Interviewer: The target is a type II toxin-antitoxin system RelE/ParE family toxin from Sphingobacteriaceae: MEIIWTLTAKNTFKNNIKYLLKEWSKKEVDNFINEVYKKLETLSEYPLIGTLDEDLKCRKFVIVKQITLLYNFEGNNLYLLNFWNNYQKPLKKTTLESYSNSFLISSITS

The starting design is a 70-residue minibinder: DEFKELLVEYARGPGVSIEAFARLLALLYILEDDEEKVRNLVKSVLEESGVDFDVDEVMREYRKYKRRWR

Structure prediction before any mutation:
């Protein structure tokens, strides 16, 4: 199959590389790159292997624990739609750690 | 160029290899057909990052990984 990178897929791929480099490690970046190569080859042979998401009207295929690929295909074309980050940044201590802060919501709305 | 800063940042990382750099380059520029544009970008990234890679070797590895996806 021919691989078609959408603009959103390019942008989210870049953002995930930055995320992994800053919040995880270069080792995680290297692992992600390797898994992208491997998984795109798998999808080119078995495009139905990803889980269908009826609401998004696309298929999902986990690349690494932190990142899932959203894709579709039509004919001989595999469309990469989004490299979705499954995790937020590792928790950083904020000035307001506790969401008993929901009781202090007035203080954050000021 | 939209990926230059990322490539410089990655190249400055400890223990970066030519192969690892070329693999990332090939994915970021998978839609780029102009090899001279990519080569000039690589020269610029290496100059800015201070990494001592052979540009010809980087481009050889880039072509190898790029061919997998066409």
């Amino acid at each position: 199959m021919e691989i078609i990178w959408t603009l959103t897929a390019k942008n989210t791929f870049k953002n995930n590389i930055k995320y992994l480099l800053k919040e995880w490690s270069k080792k995680e970046v290297d692992n992600f790159i390797n898994e992208v190569y491997k998984k795109l080859e798998t999808l080119s042979e078995y495009p139905l292997i990803g889980t269908l998401d009826e609401d998004l009207k696309c298929r999902k295929f986990v690349i690494v624990k932190q990142i899932t690929l959203l894709y579709n295909f039509e004919g001989n074309n595999l469309y990469l739609l989004n490299f979705w980050n499954n995790y937020q940044k590792p928790l950083k201590k904020t000035t307001l750690e506790s969401y008993s802060n929901s009781f202090l919501i007035s203080s954050i709305t000021s | 160029d939209e990926f230059k800063e990322l490539l410089v940042e990655y190249a400055r990382g400890p223990g970066v290899s030519i192969e690892a750099f070329a693999r990332l380059l090939a994915l970021l520029y998978i839609l780029e057909d102009d090899e001279e544009k990519v080569r000039n970008l690589v020269k610029s990234v290496l100059e800015e990052s201070g990494v001592d890679f052979d540009v010809d070797e980087v481009m050889r590895e880039y072509r190898k990984y790029k061919r997998r996806w066409r």

Where do they meet?

Designer: Mostly along the target's helices. The binder's first helix lies against target Lys14, Ile17 and Leu21, its second against Phe13, Ile33, Asn34 and Tyr37, and its fourth against Tyr37 and Glu41. A binder loop covers Trp5 on a target strand. All structures here, and all verdicts on whether binding rises, falls or holds, come from computation rather than measurement.

Interviewer: What happens with Y10D and R23Y?

Designer: Binder Tyr10 touches target Lys26 and Val29 and hydrogen bonds to Asp30, while Arg23 hydrogen bonds to target Asn34 and the Tyr37 backbone. Computed binding goes down sharply, and no reliable complex emerges. Aspartate may repel Asp30, and a rigid tyrosine may miss arginine's partners.

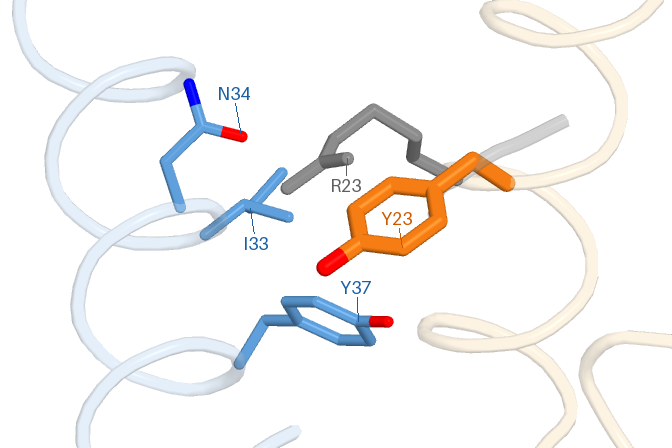
R23Y beside target Ile33, Asn34 and Tyr37, with the old side chain gray, the new one orange and the target blue. These views use one predicted model apiece and draw its polar contacts as dashes; the text counts only contacts that most of the models share.

Interviewer: And L24I with K64E?

Designer: Leu24, in the binder's second helix, rests on target Ile17 and Ile33; Lys64 has no lasting contact. Computed binding goes down. Ile24 retains only Ile33, perhaps because it branches closer to the backbone, though the charge reversal at 64 could also matter.

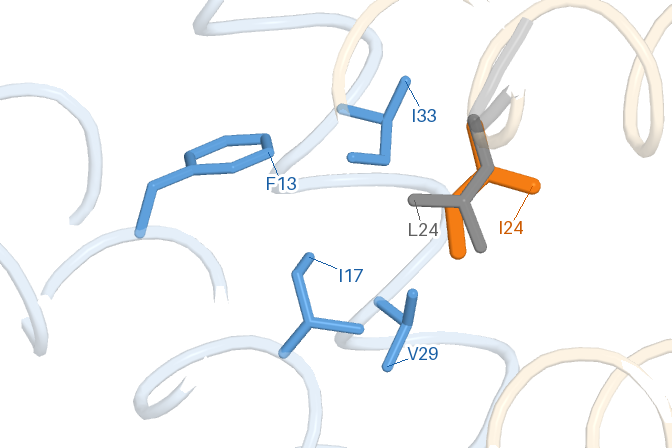
L24I among target Phe13, Ile17, Val29 and Ile33.

Interviewer: How about E2N and L27M?

Designer: Binder Glu2 grazes target Lys10 and Lys14, and Leu27 nestles among target Phe13, Ile33, Val36 and Tyr37. Computed binding drops steeply, leaving the binder's placement uncertain. The longer methionine may fit that hydrophobic patch poorly, and asparagine gives up a charge complementary to the lysines.

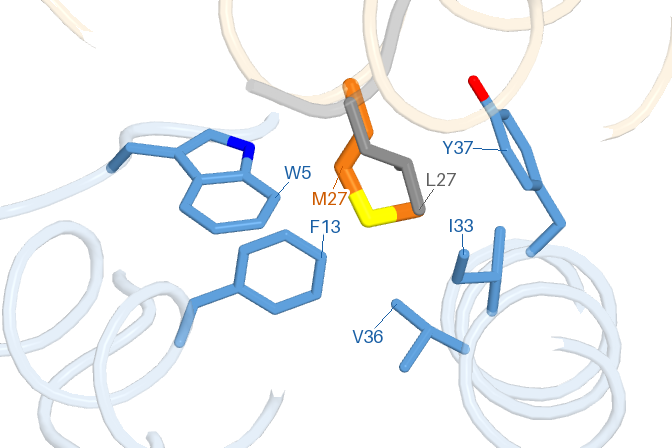
L27M with target Trp5, Phe13, Ile33, Val36 and Tyr37.

Interviewer: Suppose R23Y comes with Y65V.

Designer: Binder Arg23 and fourth-helix Tyr65 both lean on target Tyr37. Computed binding goes far down, without a dependable structure. Both designs containing Tyr23 behave this way, which casts suspicion on it, but valine may also be too short to replace Tyr65.

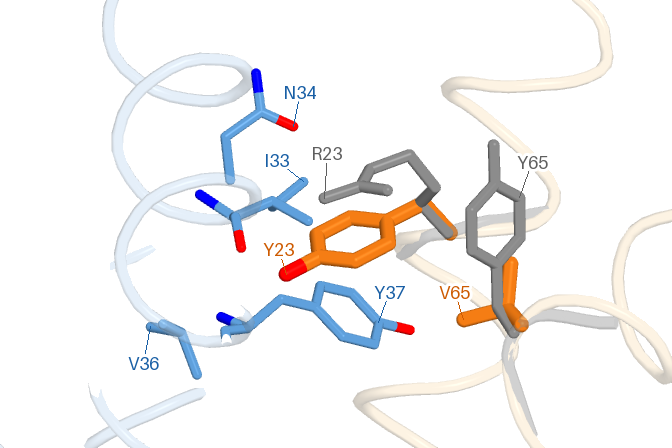
R23Y and Y65V overlaid on the parent's pose, near target Ile33, Asn34, Val36 and Tyr37.

Interviewer: What do A20Q and R23K do?

Designer: Binder Ala20, in the second helix, only brushes target Asp30, while Arg23 engages Asn34 and Tyr37. Computed binding goes up substantially, and this becomes the parent sequence. Gln20 lies against Asp30 and hydrogen bonds to Asn34, and Lys23 preserves arginine's hydrogen bonds. The added polar contact is a plausible cause, although the mutations arrive together.

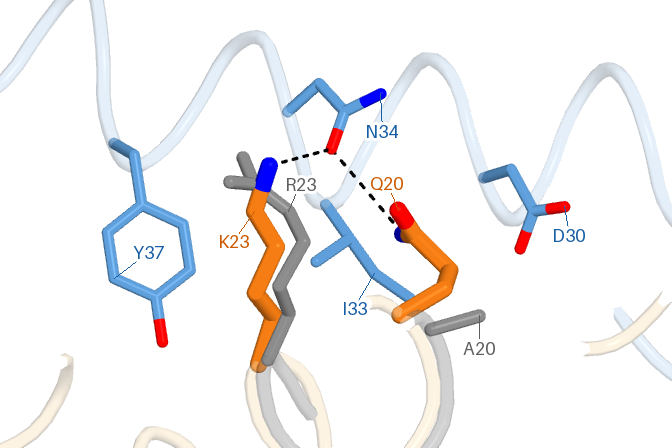
A20Q and R23K facing target Asp30, Ile33, Asn34 and Tyr37.

Interviewer: From there, E9L and K23V?

Designer: Binder Glu9 now just skims target Leu21, and Lys23 bonds to Asn34 and the Tyr37 backbone. There is a large fall in computed binding. Leu9 reaches target Lys18 and Leu21, and Val23 touches Ile33 and Tyr37, but valine's side chain cannot hydrogen bond. The extra packing apparently fails to repay that loss.

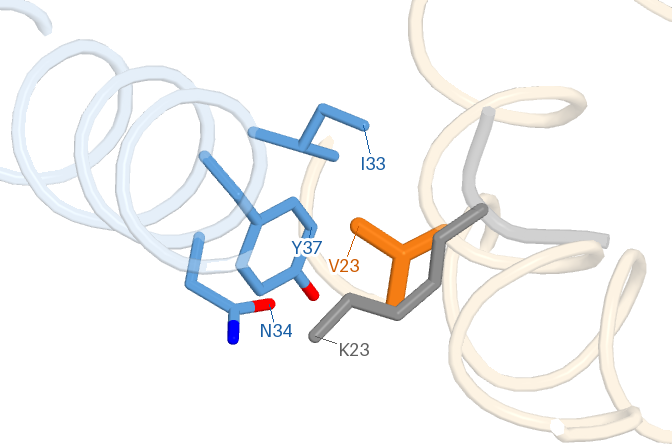
K23V next to target Ile33, Asn34 and Tyr37.

Interviewer: What about I30P with W69M?

Designer: Ile30, in the binder's loop, touches target Trp5, and fourth-helix Trp69 spans target Ile3, Tyr37 and Leu40. Computed binding goes up, so both mutations enter the parent sequence. Pro30 keeps Trp5, and Met69 keeps Tyr37 and Leu40. The contacts offer no clear explanation; proline might steady the loop, or flexible methionine might settle more easily.

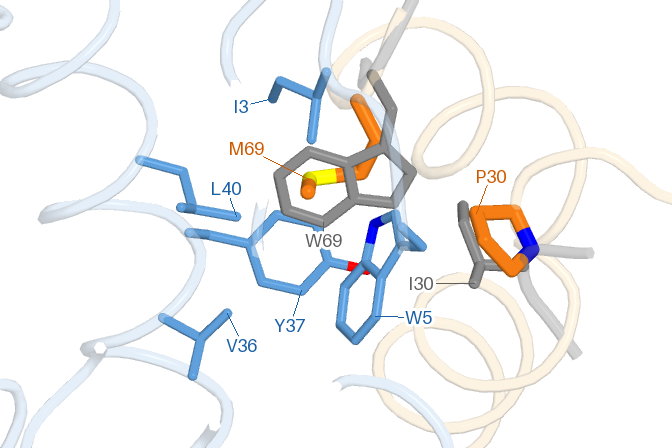
I30P and W69M around target Ile3, Trp5, Tyr37 and Leu40.

Interviewer: And Y65F plus M69L?

Designer: Both binder residues contact target Tyr37, and Met69 also reaches Leu40. Computed binding is essentially unchanged, so the parent sequence stays. Phe65 and Leu69 still meet Tyr37, suggesting that the hydroxyl at 65 and the Leu40 contact are dispensable.

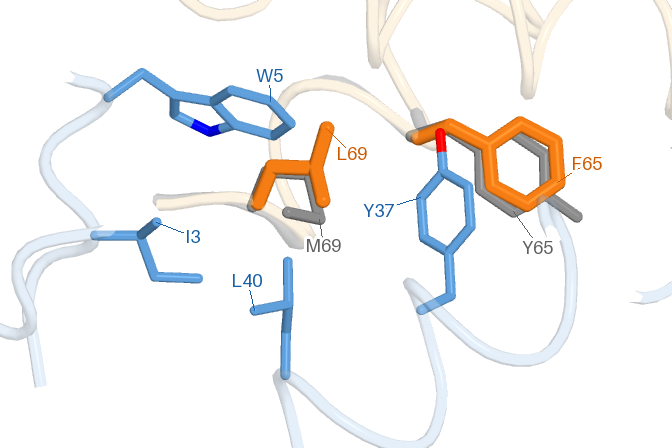
Y65F and M69L with target Ile3, Trp5, Tyr37 and Leu40.

Interviewer: How do P14D and L27W fare?

Designer: Binder Pro14, in a loop, touches target Lys26, and Leu27 sits against target Trp5, Phe13, Val36 and Tyr37. Computed binding goes down heavily, and the docking becomes unreliable. Tryptophan probably crowds the patch, though removing proline could also loosen the loop.

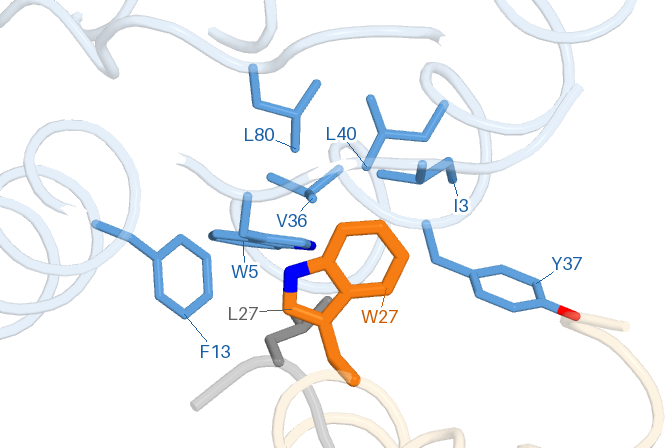
L27W amid target Trp5, Phe13, Val36, Tyr37 and Leu40.

Interviewer: Take V16W with L27M.

Designer: Binder Val16, another loop residue, rests on target Lys26, while Leu27 occupies the hydrophobic patch. Again computed binding falls a long way. Trp16 keeps Lys26, but Met27 loses Trp5, and binder Gln20 loses its bond to Asn34. Larger side chains may shift the binder out of position.

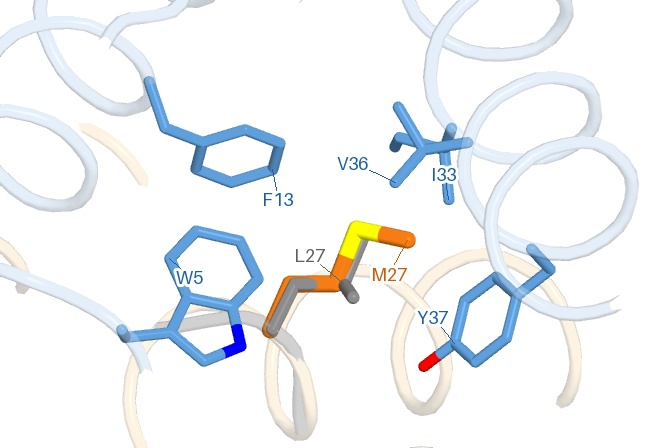
L27M against target Trp5, Phe13, Ile33, Val36 and Tyr37.

Interviewer: What comes of Q20N and K23R?

Designer: Binder Gln20 and Lys23 both hydrogen bond to target Asn34; Gln20 also touches Asp30, and Lys23 touches Ile33 and Tyr37. Computed binding goes down markedly. Arg23 keeps the hydrogen bonds at its position, but Asn20 hardly reaches Asp30 and Ile33. One carbon shorter than glutamine, it seems unable to span the gap to Asn34.

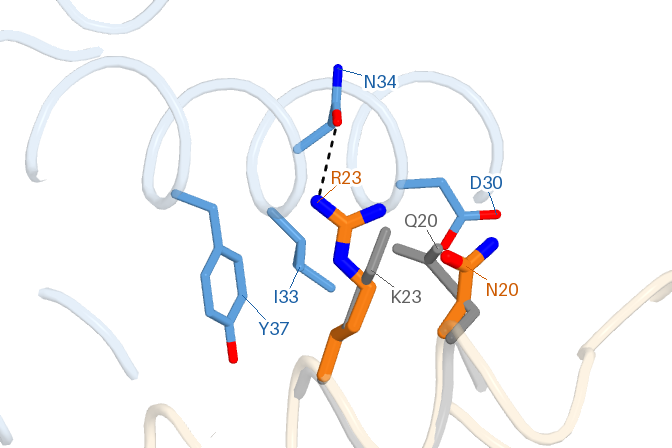
Q20N and K23R opposite target Asp30, Ile33, Asn34 and Tyr37.

Interviewer: And if K23R is paired with Q20V?

Designer: This replaces the same two binder partners of target Asn34, and computed binding goes down, though less severely. Val20 sits against Asp30 and Ile33 without a hydrogen bond, and Arg23 bonds only to Asn34. Packing may partly compensate for the missing amide.

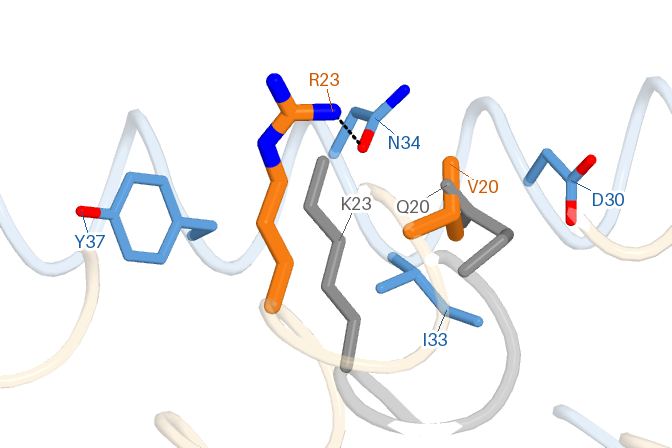
Q20V and K23R near target Asp30, Ile33, Asn34 and Tyr37.

Interviewer: What about K23R with P30I?

Designer: Binder Lys23 engages target Ile33, Asn34 and Tyr37, and Pro30 touches Trp5. Computed binding holds level, and the parent sequence is retained. Arg23 makes both hydrogen bonds, and Ile30 meets Trp5. Since both are starting residues, the earlier gains probably owe more to Gln20 and Met69.

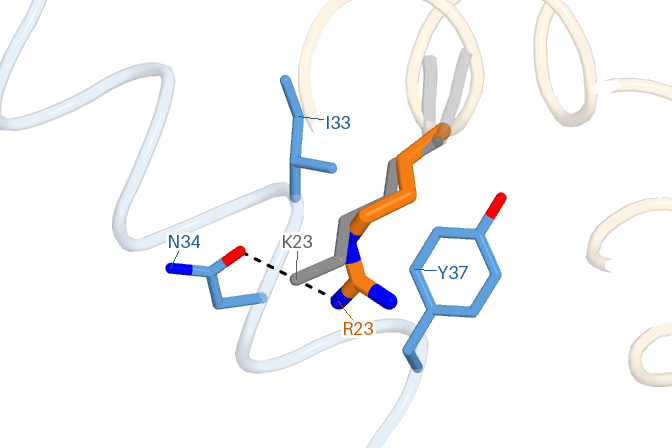
K23R alongside target Ile33, Asn34 and Tyr37.

Interviewer: How about L6I and G13T?

Designer: Leu6, in the binder's first helix, contacts target Lys14, Ile17 and Lys18, and loop residue Gly13 grazes Lys26. Computed binding barely moves, and neither mutation is kept. Ile6 has the same partners, while Thr13 takes up contact with Lys26 as binder Tyr10 loses it, possibly an even trade.

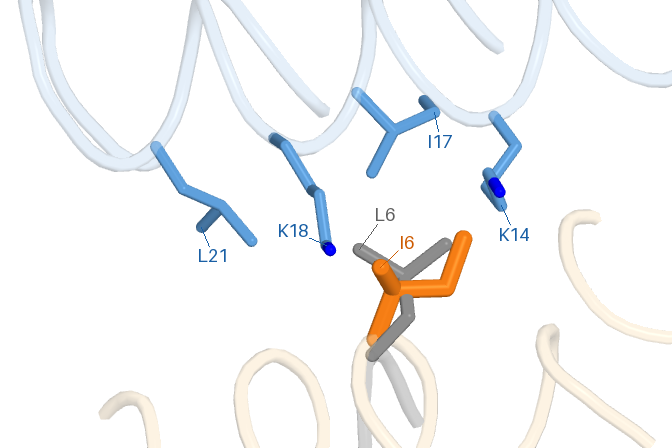
L6I by target Lys14, Ile17, Lys18 and Leu21.

Interviewer: And Q20T with M69F?

Designer: Binder Gln20 meets target Asp30 and Asn34, and Met69 meets Tyr37 and Leu40. Down goes computed binding, by a wide margin. Phe69 adds target Ile3, but Thr20 makes no stable contact. This fits a need for reach at 20, although the ring at 69 may share responsibility.

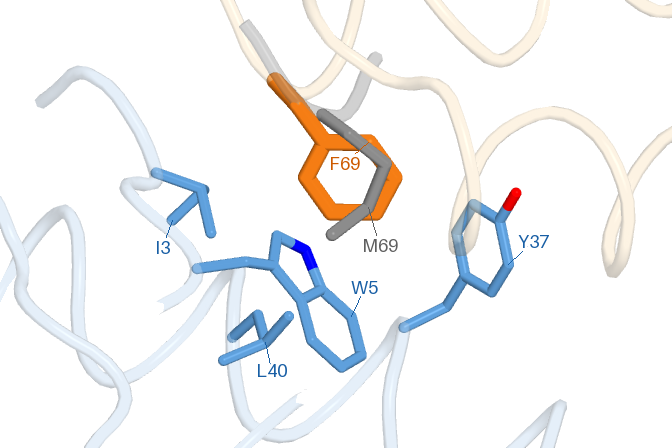
M69F with target Ile3, Trp5, Tyr37 and Leu40.

Interviewer: What happens with F3P and L25F?

Designer: Phe3, near the binder's N-terminus, touches target Lys14; second-helix Leu25 has no persistent target contact. Computed binding goes up, making this the parent sequence. Pro3 still touches Lys14, and binder Glu2 gains salt bridges to Lys14 and Lys18. Proline may reposition the start of the helix, while Phe25, still out of contact, could act through the binder's fold.

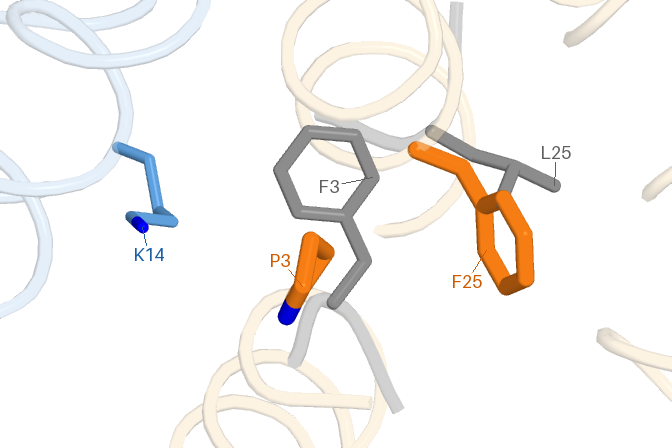
F3P and L25F, shown with target Lys14.

Interviewer: And L27P with R68M?

Designer: Binder Leu27 contacts target Trp5, Phe13, Ile33, Val36 and Tyr37, and Arg68 touches Tyr37 and forms a salt bridge with Glu41. Computed binding stays about the same, so the parent sequence stands. Pro27 keeps only Trp5 and Phe13, and Met68 only Tyr37. A new backbone hydrogen bond between binder Arg70 and target Ile3 may compensate, but the contacts don't fully explain this tolerance.

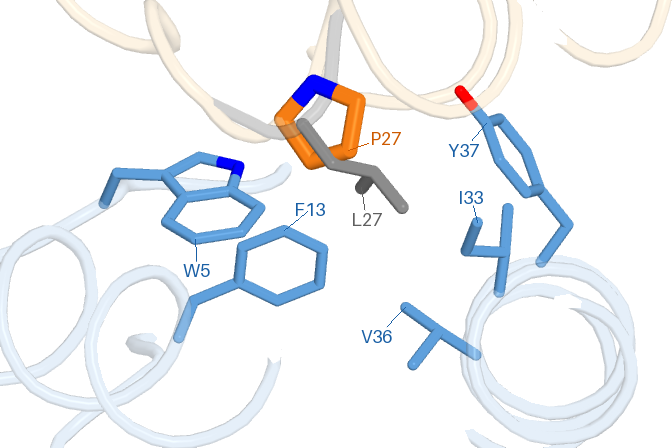
L27P facing target Trp5, Phe13, Ile33, Val36 and Tyr37.

Interviewer: Which design is best overall?

Designer: The one carrying F3P, A20Q, R23K, L25F, I30P and W69M, with a confidently modelled interface and computed binding far above the start: DEPKELLVEYARGPGVSIEQFAKLFALLYPLEDDEEKVRNLVKSVLEESGVDFDVDEVMREYRKYKRRMR

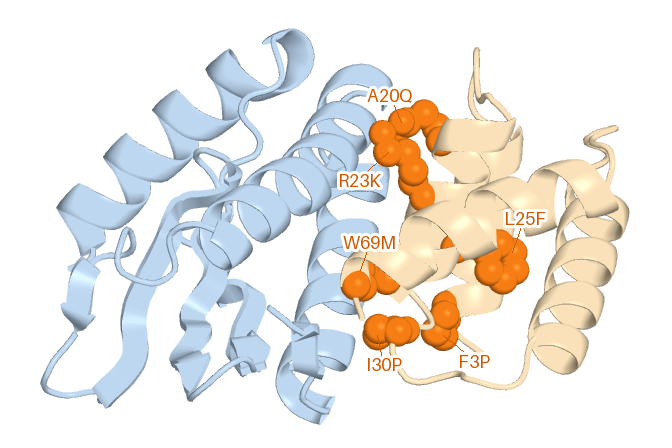
The final complex, with the target pale blue, the binder pale orange and side chains that differ from the start as orange spheres.

Interviewer: So what does this target want from a binder?

Designer: The predictions favor long polar side chains beside a hydrophobic center. That means glutamine at binder position 20, reaching target Asp30 and Asn34, and lysine or arginine at 23, bonding to Asn34 and the Tyr37 backbone. Leucines at 24 and 27 cover the patch around target Phe13 and Ile33, while nonpolar residues at 30 and 31 cover Trp5.

At the edges, the preferred design has binder Glu2 facing target Lys14 and Lys18, Tyr10 bonding to Asp30, and an aromatic ring at 65 and methionine at 69 against Tyr37. Conservative swaps at 6, 65 and 69 appear tolerated.

The predictions argue against shorter replacements for Gln20, tyrosine or valine at 23, and methionine or tryptophan at 27, where extra size seems more costly than lost contacts. Because the mutations come in pairs, each of these preferences remains an inference.